The starting design is an 81-residue helical minibinder that lays its third helix against the target, a HEPN domain-containing protein. Every structure and outcome here is computed, and none comes from a binding measurement.

Target: MKEIRDFIEKAEKFLTTAEHALDIGDYDSCVSRSYYAMLFLAEAVLLTKGLTASSHKGVISLFGEHFVKTGIFERNLGKALNDAYDKRLVGDYGIGFTVTEEEARDLLETAQNFVQKLKNHLER

Starting binder: ESEAQRELRALIKQAQEYTASGKASEAIVEEYGAKMKELAKMVKEEDEDDKDKGEDLLFELELAIEDMAASVRLQKKKEQQ

A model of the two together, with the target as the first chain:
């Protein structure tokens, strides 16, 4: 219960920071913060089933298995999280490739929707 | 735990300390970015298990560096008041 609330609070703070980053043209930070916000909420819903993982890939896999394939969340939410994860590791040297304003804004909006949908689930 | 993973954890902690203390600079941000790129090459060559863990740590380090950069921008803005 407390850990779930902590994840929600972290996610909300990260989204707020992502919005500010977007406003000042720091698109890499906007994307990084947006991704982490989604990951925190995925971890929060996993905890409702007593599930945890030691890696980002593990969290994403368990989320897909237990919350998307089961029909609890729409497939587009699972795809959104997977796509965000894949984009964080583009290129041999690149964590956070050069990101356009459009890409950063799109991911932020996706993350806001993702966080809201998972929060609604957790509040029920 | 690989040598790269240990170094990544140390750099993350150090970057966070620079941010908290207000002692970061543009030069330090650049230095940490270069170190991250070197460690990314090492992580790429590791076994799949170590590679996954190293990639997660690389992303954490990137976040810590971004926080340092933001703190440097804030400090410069205050100095121009």
């Amino acid at each position: 219960m407390k850990e779930i609330r902590d994840f929600i609070e972290k996610a909300e703070k990260f989204l707020t920071t992502a919005e500010h980053a977007l406003d000042i043209g720091d698109y890499d930070s906007c994307v990084s913060r947006s991704y982490y916000a989604m990951l925190f909420l995925a971890e929060a819903v996993l905890l409702t089933k007593g599930l945890t993982a030691s890696s980002h890939k593990g969290v994403i896999s368990l989320f897909g298995e237990h919350f998307v394939k089961t029909g609890i969340f729409e497939r587009n939410l699972g795809k959104a999280l997977n796509d965000a994860y894949d984009k964080r590791l583009v290129g041999d040297y690149g964590i956070g490739f050069t990101v356009t304003e459009e890409e950063a804004r799109d991911l932020l909006e996706t993350a806001q929707n993702f966080v809201q949908k998972l929060k609604n689930h957790l509040e029920r | 735990e690989s040598e790269a993973q240990r170094e990544l954890r140390a750099l993350i902690k150090q970057a966070q300390e620079y941010t908290a203390s207000g002692k970061a600079s543009e030069a330090i941000v650049e230095e940490y970015g270069a170190k991250m790129k070197e460690l990314a090459k090492m992580v790429k060559e590791e076994d799949e298990d170590d590679k996954d863990k190293g990639e997660d740590l690389l992303f954490e380090l990137e976040l810590a560096i971004e926080d340092m950069a933001a703190s440097v921008r804030l400090q410069k803005k205050k100095e121009q008041q």

Binder F59 and L63 form a hydrophobic centre around target Y36. To one side, binder D52 and D56 make salt bridges with target K57 and R88. To the other, binder E66 hydrogen-bonds to target S32 and binder D67 pairs with target R33. Each candidate makes changes to the reference, the best binder so far.

## Position 56

Binder D56 pairs with target R88 and hydrogen-bonds to the backbone of target H56. What does D56N, similar in shape but uncharged, do?

Result: Predicted binding is far weaker, and the model cannot place the binder reliably. The negative charge probably matters here.

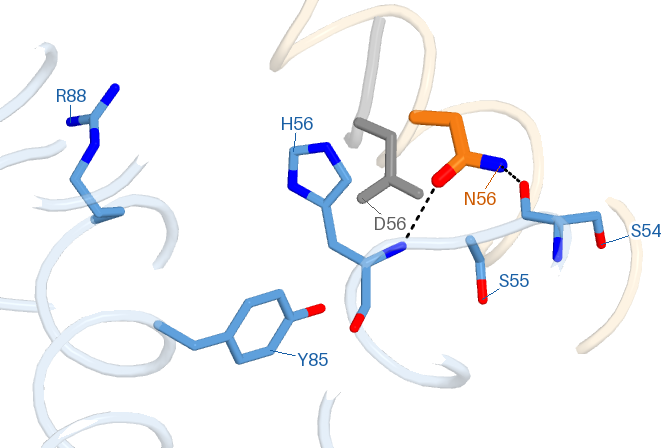
D56N near target H56 and R88, with the old side chain gray, the new one orange and target residues blue. Throughout, dashed lines are the polar contacts of just the one model drawn; the text goes by what most predictions agree on, which may be fewer bonds.

## Positions 52, 55 and 66

Binder D52 pairs with target K57, E55 touches target R88 and L89, and E66 meets target S29 and S32. How do D52H, E55R and E66D fare together?

Result: They are expected to hurt badly, and no dependable pose emerges. Losing acids beside a basic patch may be responsible, though no change is isolated.

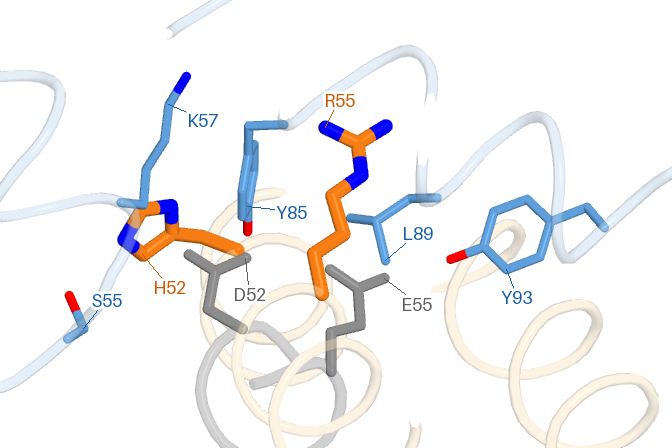
E55R and D52H with target K57, Y85 and L89.

## Positions 41 and 55

Binder K41, on the second helix, has no lasting target contact. Binder E55 touches target L89 and hydrogen-bonds through its backbone to target R88. What follows from K41G with E55I?

Result: The pair is predicted to strengthen binding and becomes the reference. I55 rests against target L89, plausibly a good hydrophobic match. Binder F59 gains target H56 and Y85, although binder D56 loses its salt bridge.

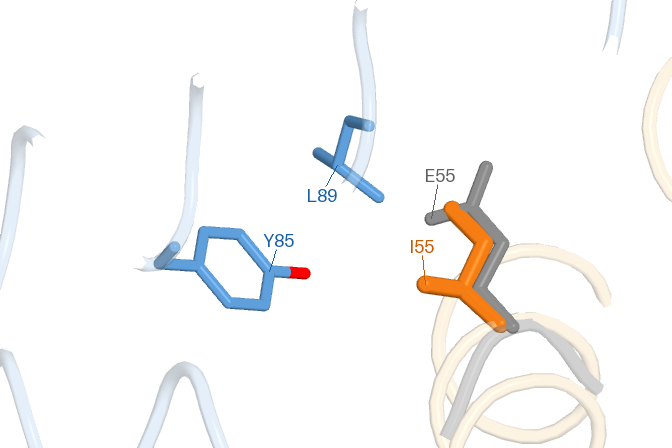
E55I beside target Y85 and L89.

## Positions 36 and 62

In this reference, binder E62 pairs with target R88, while binder M36 makes no consistent contact. What happens with M36K and E62K?

Result: The candidate is much less likely to bind, by the model. The binder shifts, with K62 reaching target D28 and S32. Reversing the charge beside target R88 may displace the helix, but M36K could also contribute.

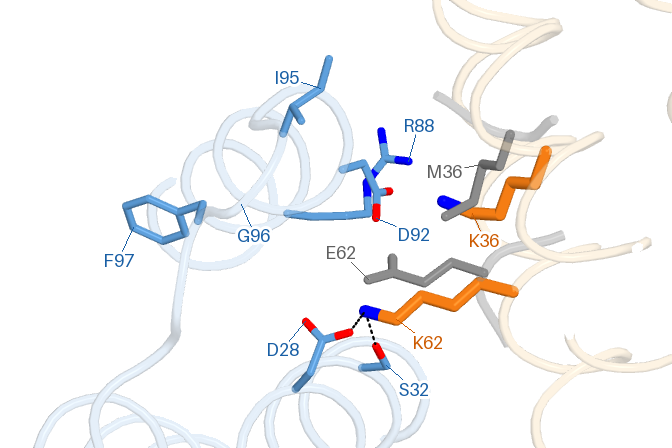
E62K and M36K with target D28, S32 and R88.

## Position 55

Binder I55 lies against target L89. What if I55E restores the glutamate while G41 stays?

Result: Predicted binding is weaker. E55 still touches target L89, but binder L58 and F59 lose target I95. Isoleucine itself therefore seems useful in this setting, perhaps by supporting the surrounding hydrophobic contacts.

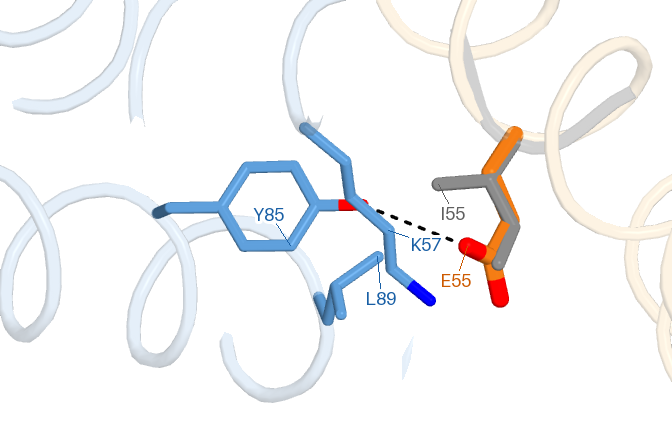
I55E with target K57, Y85 and L89.

## Positions 40, 59 and 63

Binder F59 nestles among target residues including Y35, Y36 and H56. Binder L63 meets target F14, R33 and Y36, while binder A40 has no regular partner. What do A40V, F59W and L63V do?

Result: They are predicted to weaken binding greatly, leaving the placement uncertain. Tryptophan may crowd the centre while valine underfills it, but the effects cannot be separated.

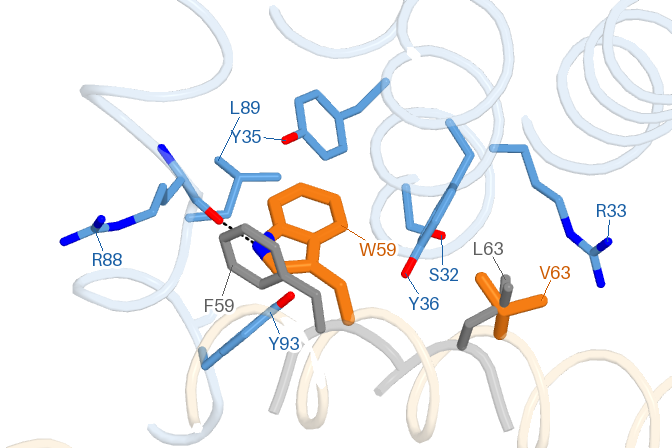
F59W and L63V with target R33, Y35, Y36 and R88.

## Position 52

Binder D52 forms a salt bridge with target K57. Does the extra methylene of D52E matter?

Result: This change is expected to hurt. E52 touches target S55 and K57 without the salt bridge, and binder D56 loses target S55. The longer side chain apparently positions its charge less well.

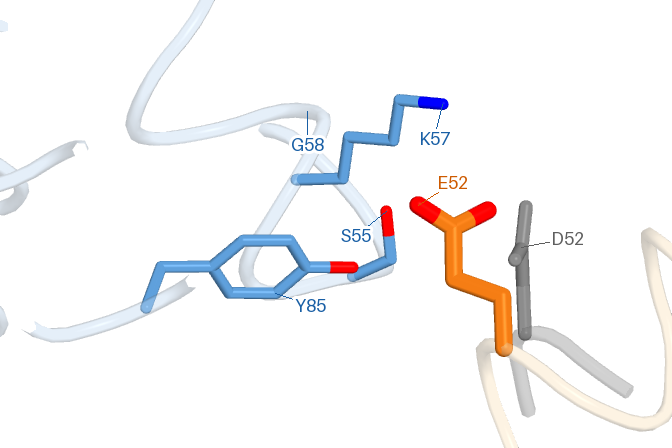
D52E near target S55 and K57.

## Positions 56, 60 and 66

Binder D56 contacts target S55 and H56, E60 has a backbone hydrogen bond with target Y36, and E66 meets target S29 and S32. How does the target receive D56L, E60D and E66Y?

Result: Predicted binding is much weaker, with no trustworthy pose. Losing D56 may be enough, as D56N suggests, so little is learned about the other changes.

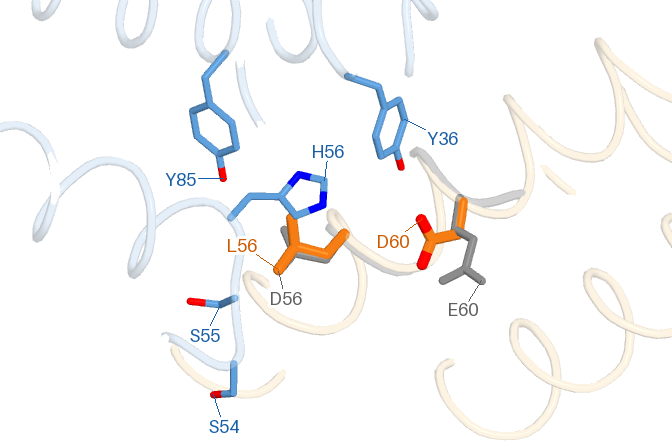
D56L and E60D near target Y36 and H56, with the candidate overlaid on the earlier design's pose.

## Position 73

Binder R73 pairs with target D26. What does an aromatic ring bring in R73F?

Result: The candidate is less likely to bind, by the model. F73 finds no lasting contact, so the likely cost is a salt bridge lost with nothing to replace it.

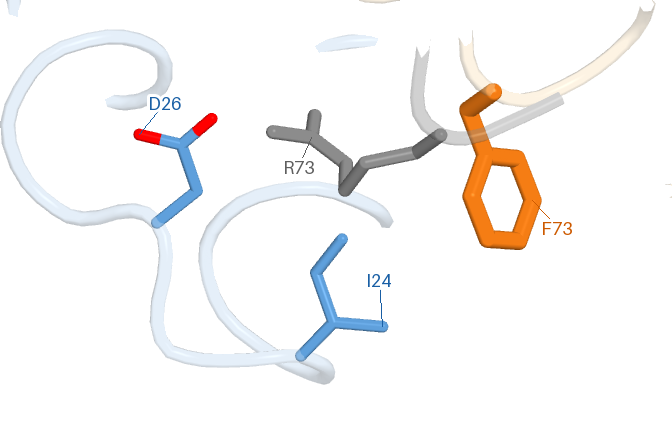
R73F with target I24 and D26.

## Position 66

Binder E66 touches target S29 and hydrogen-bonds to target S32. What comes of shortening it with E66S?

Result: Predicted binding is stronger, and this becomes the reference. S66 hydrogen-bonds to target S29, while binder K37, E62 and R73 gain target F97, S32 and I24, respectively. A neutral polar group may suit the neighbourhood of acidic target D28.

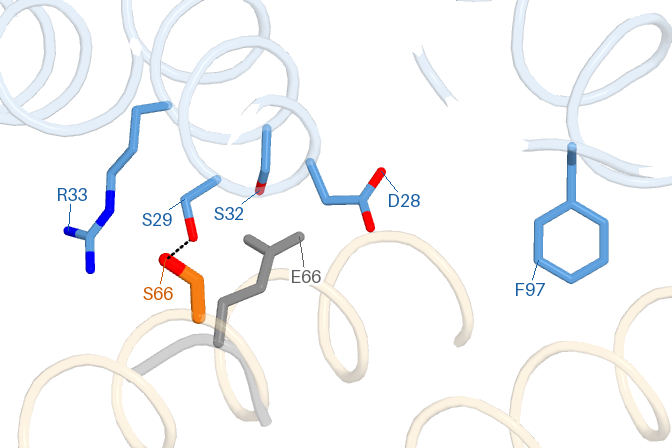
E66S with target D28, S29 and S32.

## Positions 41, 62 and 66

Binder E62 touches target S32 and pairs with target R88, S66 bonds to target S29, and G41 has no steady partner. What is the effect of G41K, E62Q and S66Q?

Result: The combination is expected to hurt severely. The binder moves, Q62 bonds to target D28 and the backbone of target I95, and K41 grazes target D92. Q66 keeps target S29, but the salt bridges of binder positions 52 and 62 disappear, a plausible cost.

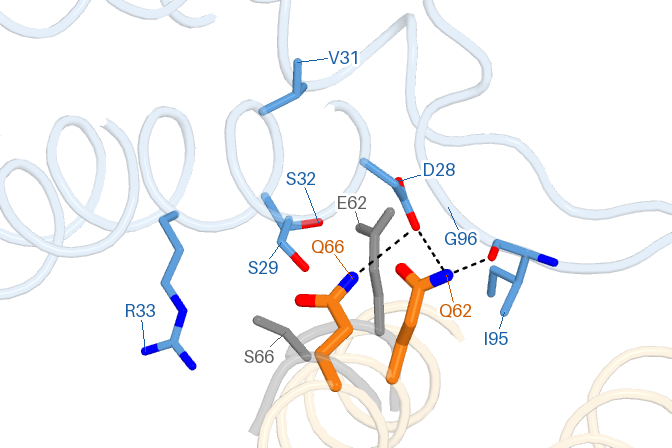
E62Q and S66Q with target D28, S29 and I95.

## Positions 51, 62 and 66

Binder K51 has no sustained contact, while E62 and S66 engage target R88 and S29. What about K51R with E62Q and S66Q?

Result: Again the changes are predicted to weaken binding sharply. In a shifted pose, Q62 bonds to the backbone of target I95 and Q66 to target S29 and R33. The same salt bridges vanish, casting suspicion on the glutamines in this setting.

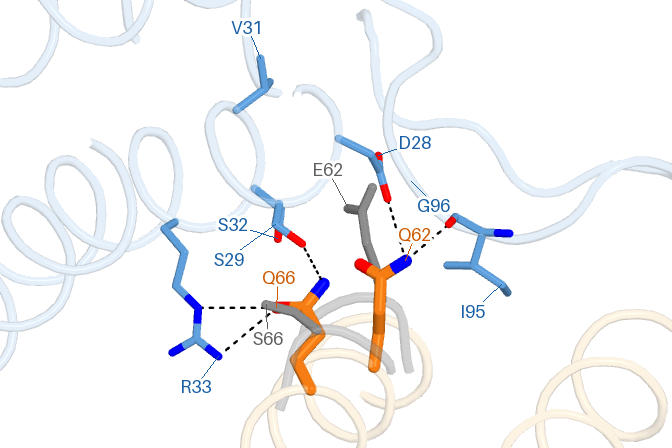
E62Q and S66Q with target S29, R33 and I95.

## Positions 49 and 62

Binder D49 has no regular contact, and E62 pairs with target R88. With S66 retained, how do D49E and E62Q fare?

Result: The candidate is far less likely to bind, by the model. Q62 bonds to the backbone of target D28, and binder I55 loses target Y85. Leaving target R88 without its acidic partner may explain this, though D49E is not tested alone.

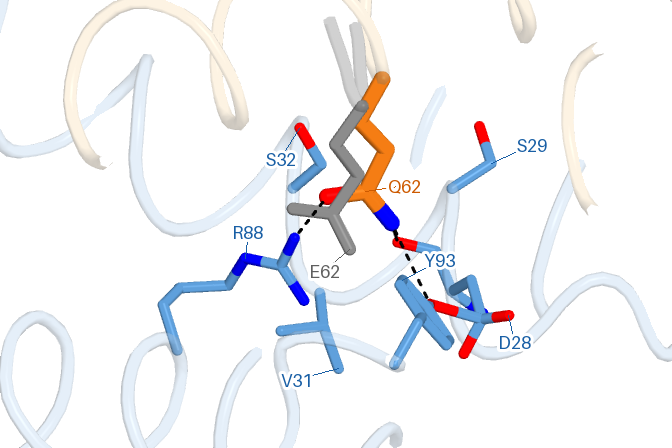
E62Q with target D28, S32 and R88.

## Positions 40, 59 and 62

Binder F59 sits among target Y35, Y36, H56, Y85 and R88, E62 pairs with target R88, and A40 lacks a steady contact. What do A40E, F59Y and E62D produce?

Result: Predicted binding is far weaker, and the model finds no convincing arrangement. An added hydroxyl may fit the centre poorly, or the shorter acid may miss target R88.

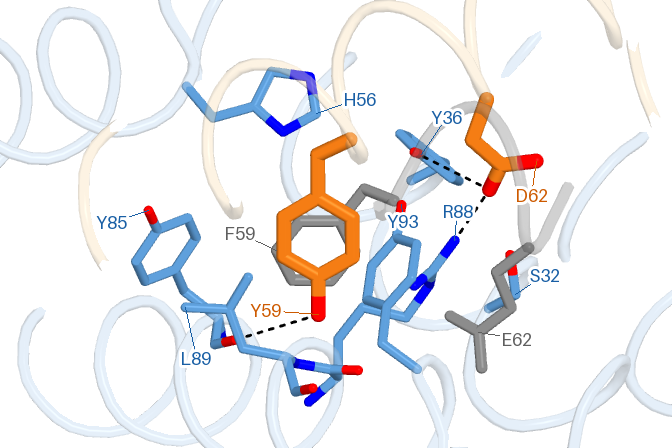
F59Y and E62D with target S32, Y36 and R88.

## Positions 55, 62 and 66

Binder I55 touches target Y85 and L89, E62 meets target S32 and R88, and S66 bonds to target S29. What happens when I55E accompanies E62Q and S66Q?

Result: This set is expected to help, and it becomes the reference. The pose shifts, and E55 only brushes the target. Q62 hydrogen-bonds to target S32 and the backbone of target R88 and V90, while Q66 bonds to target S32 and the backbone of target D28. Binder D56 regains its salt bridge with target R88, possibly making an acid at 62 dispensable. Since I55E hurts alone and the glutamines fare poorly in candidates carrying I55, the changes seem to depend on one another.

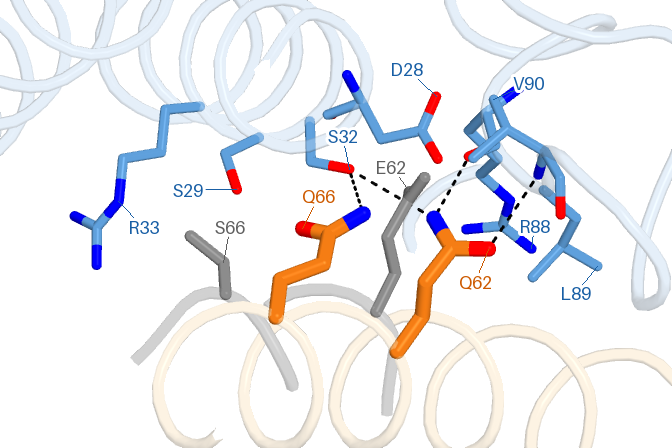
E62Q and S66Q with target D28, S32, R88 and V90.

## Positions 37, 59 and 67

Binder K37 touches target Y93, F59 fills the centre beside target Y35 and Y36, and D67 pairs with target R33. What follows from K37Y, F59M and D67L?

Result: They are predicted to weaken binding heavily, and the binder has no reliable placement. Removing the central ring and a salt bridge could each contribute.

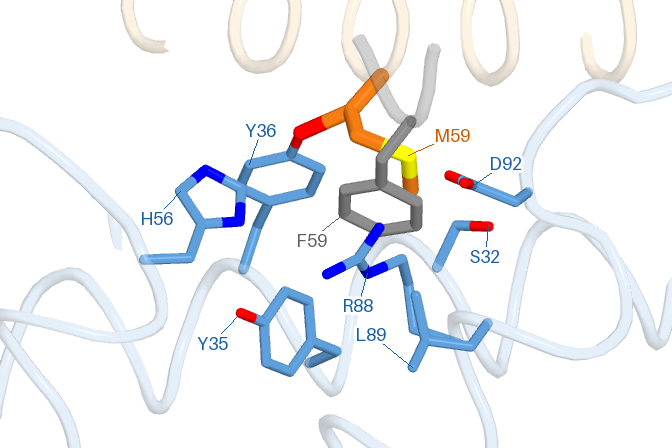
F59M with target Y35, Y36, H56 and R88.

## What the target wants

The best design overall is the candidate made with I55E, E62Q and S66Q: ESEAQRELRALIKQAQEYTASGKASEAIVEEYGAKMKELAGMVKEEDEDDKDKGEDLLFELQLAIQDMAASVRLQKKKEQQ

It differs from the start by K41G, E62Q and E66Q. Its predicted binding is far stronger, and its interface is modelled with confidence.

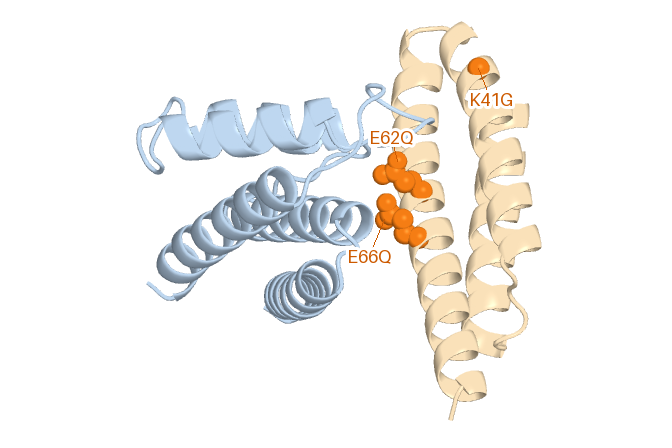
The whole final complex, with the target pale blue, the binder pale orange and side chains that differ from the start as orange spheres.

The predictions favor a hydrophobic centre of binder F59 and L63 against target Y36 and its neighbours, although replacements there are only tested alongside other changes. Around it, they favor complementary charges: binder D56 for target R88, D67 for target R33 and R73 for target D26. Single changes support keeping D56 and R73. Binder M36 and K37 add contact with target Y93.

At binder positions 62 and 66, the predictions favor glutamines that hydrogen-bond to target S32 and the nearby backbone, provided E55 accompanies them. With I55, they favor E62 and S66 instead. They argue against neutralizing D56, lengthening D52, reshaping the hydrophobic centre, or assuming that a side chain suited to one pose will suit another.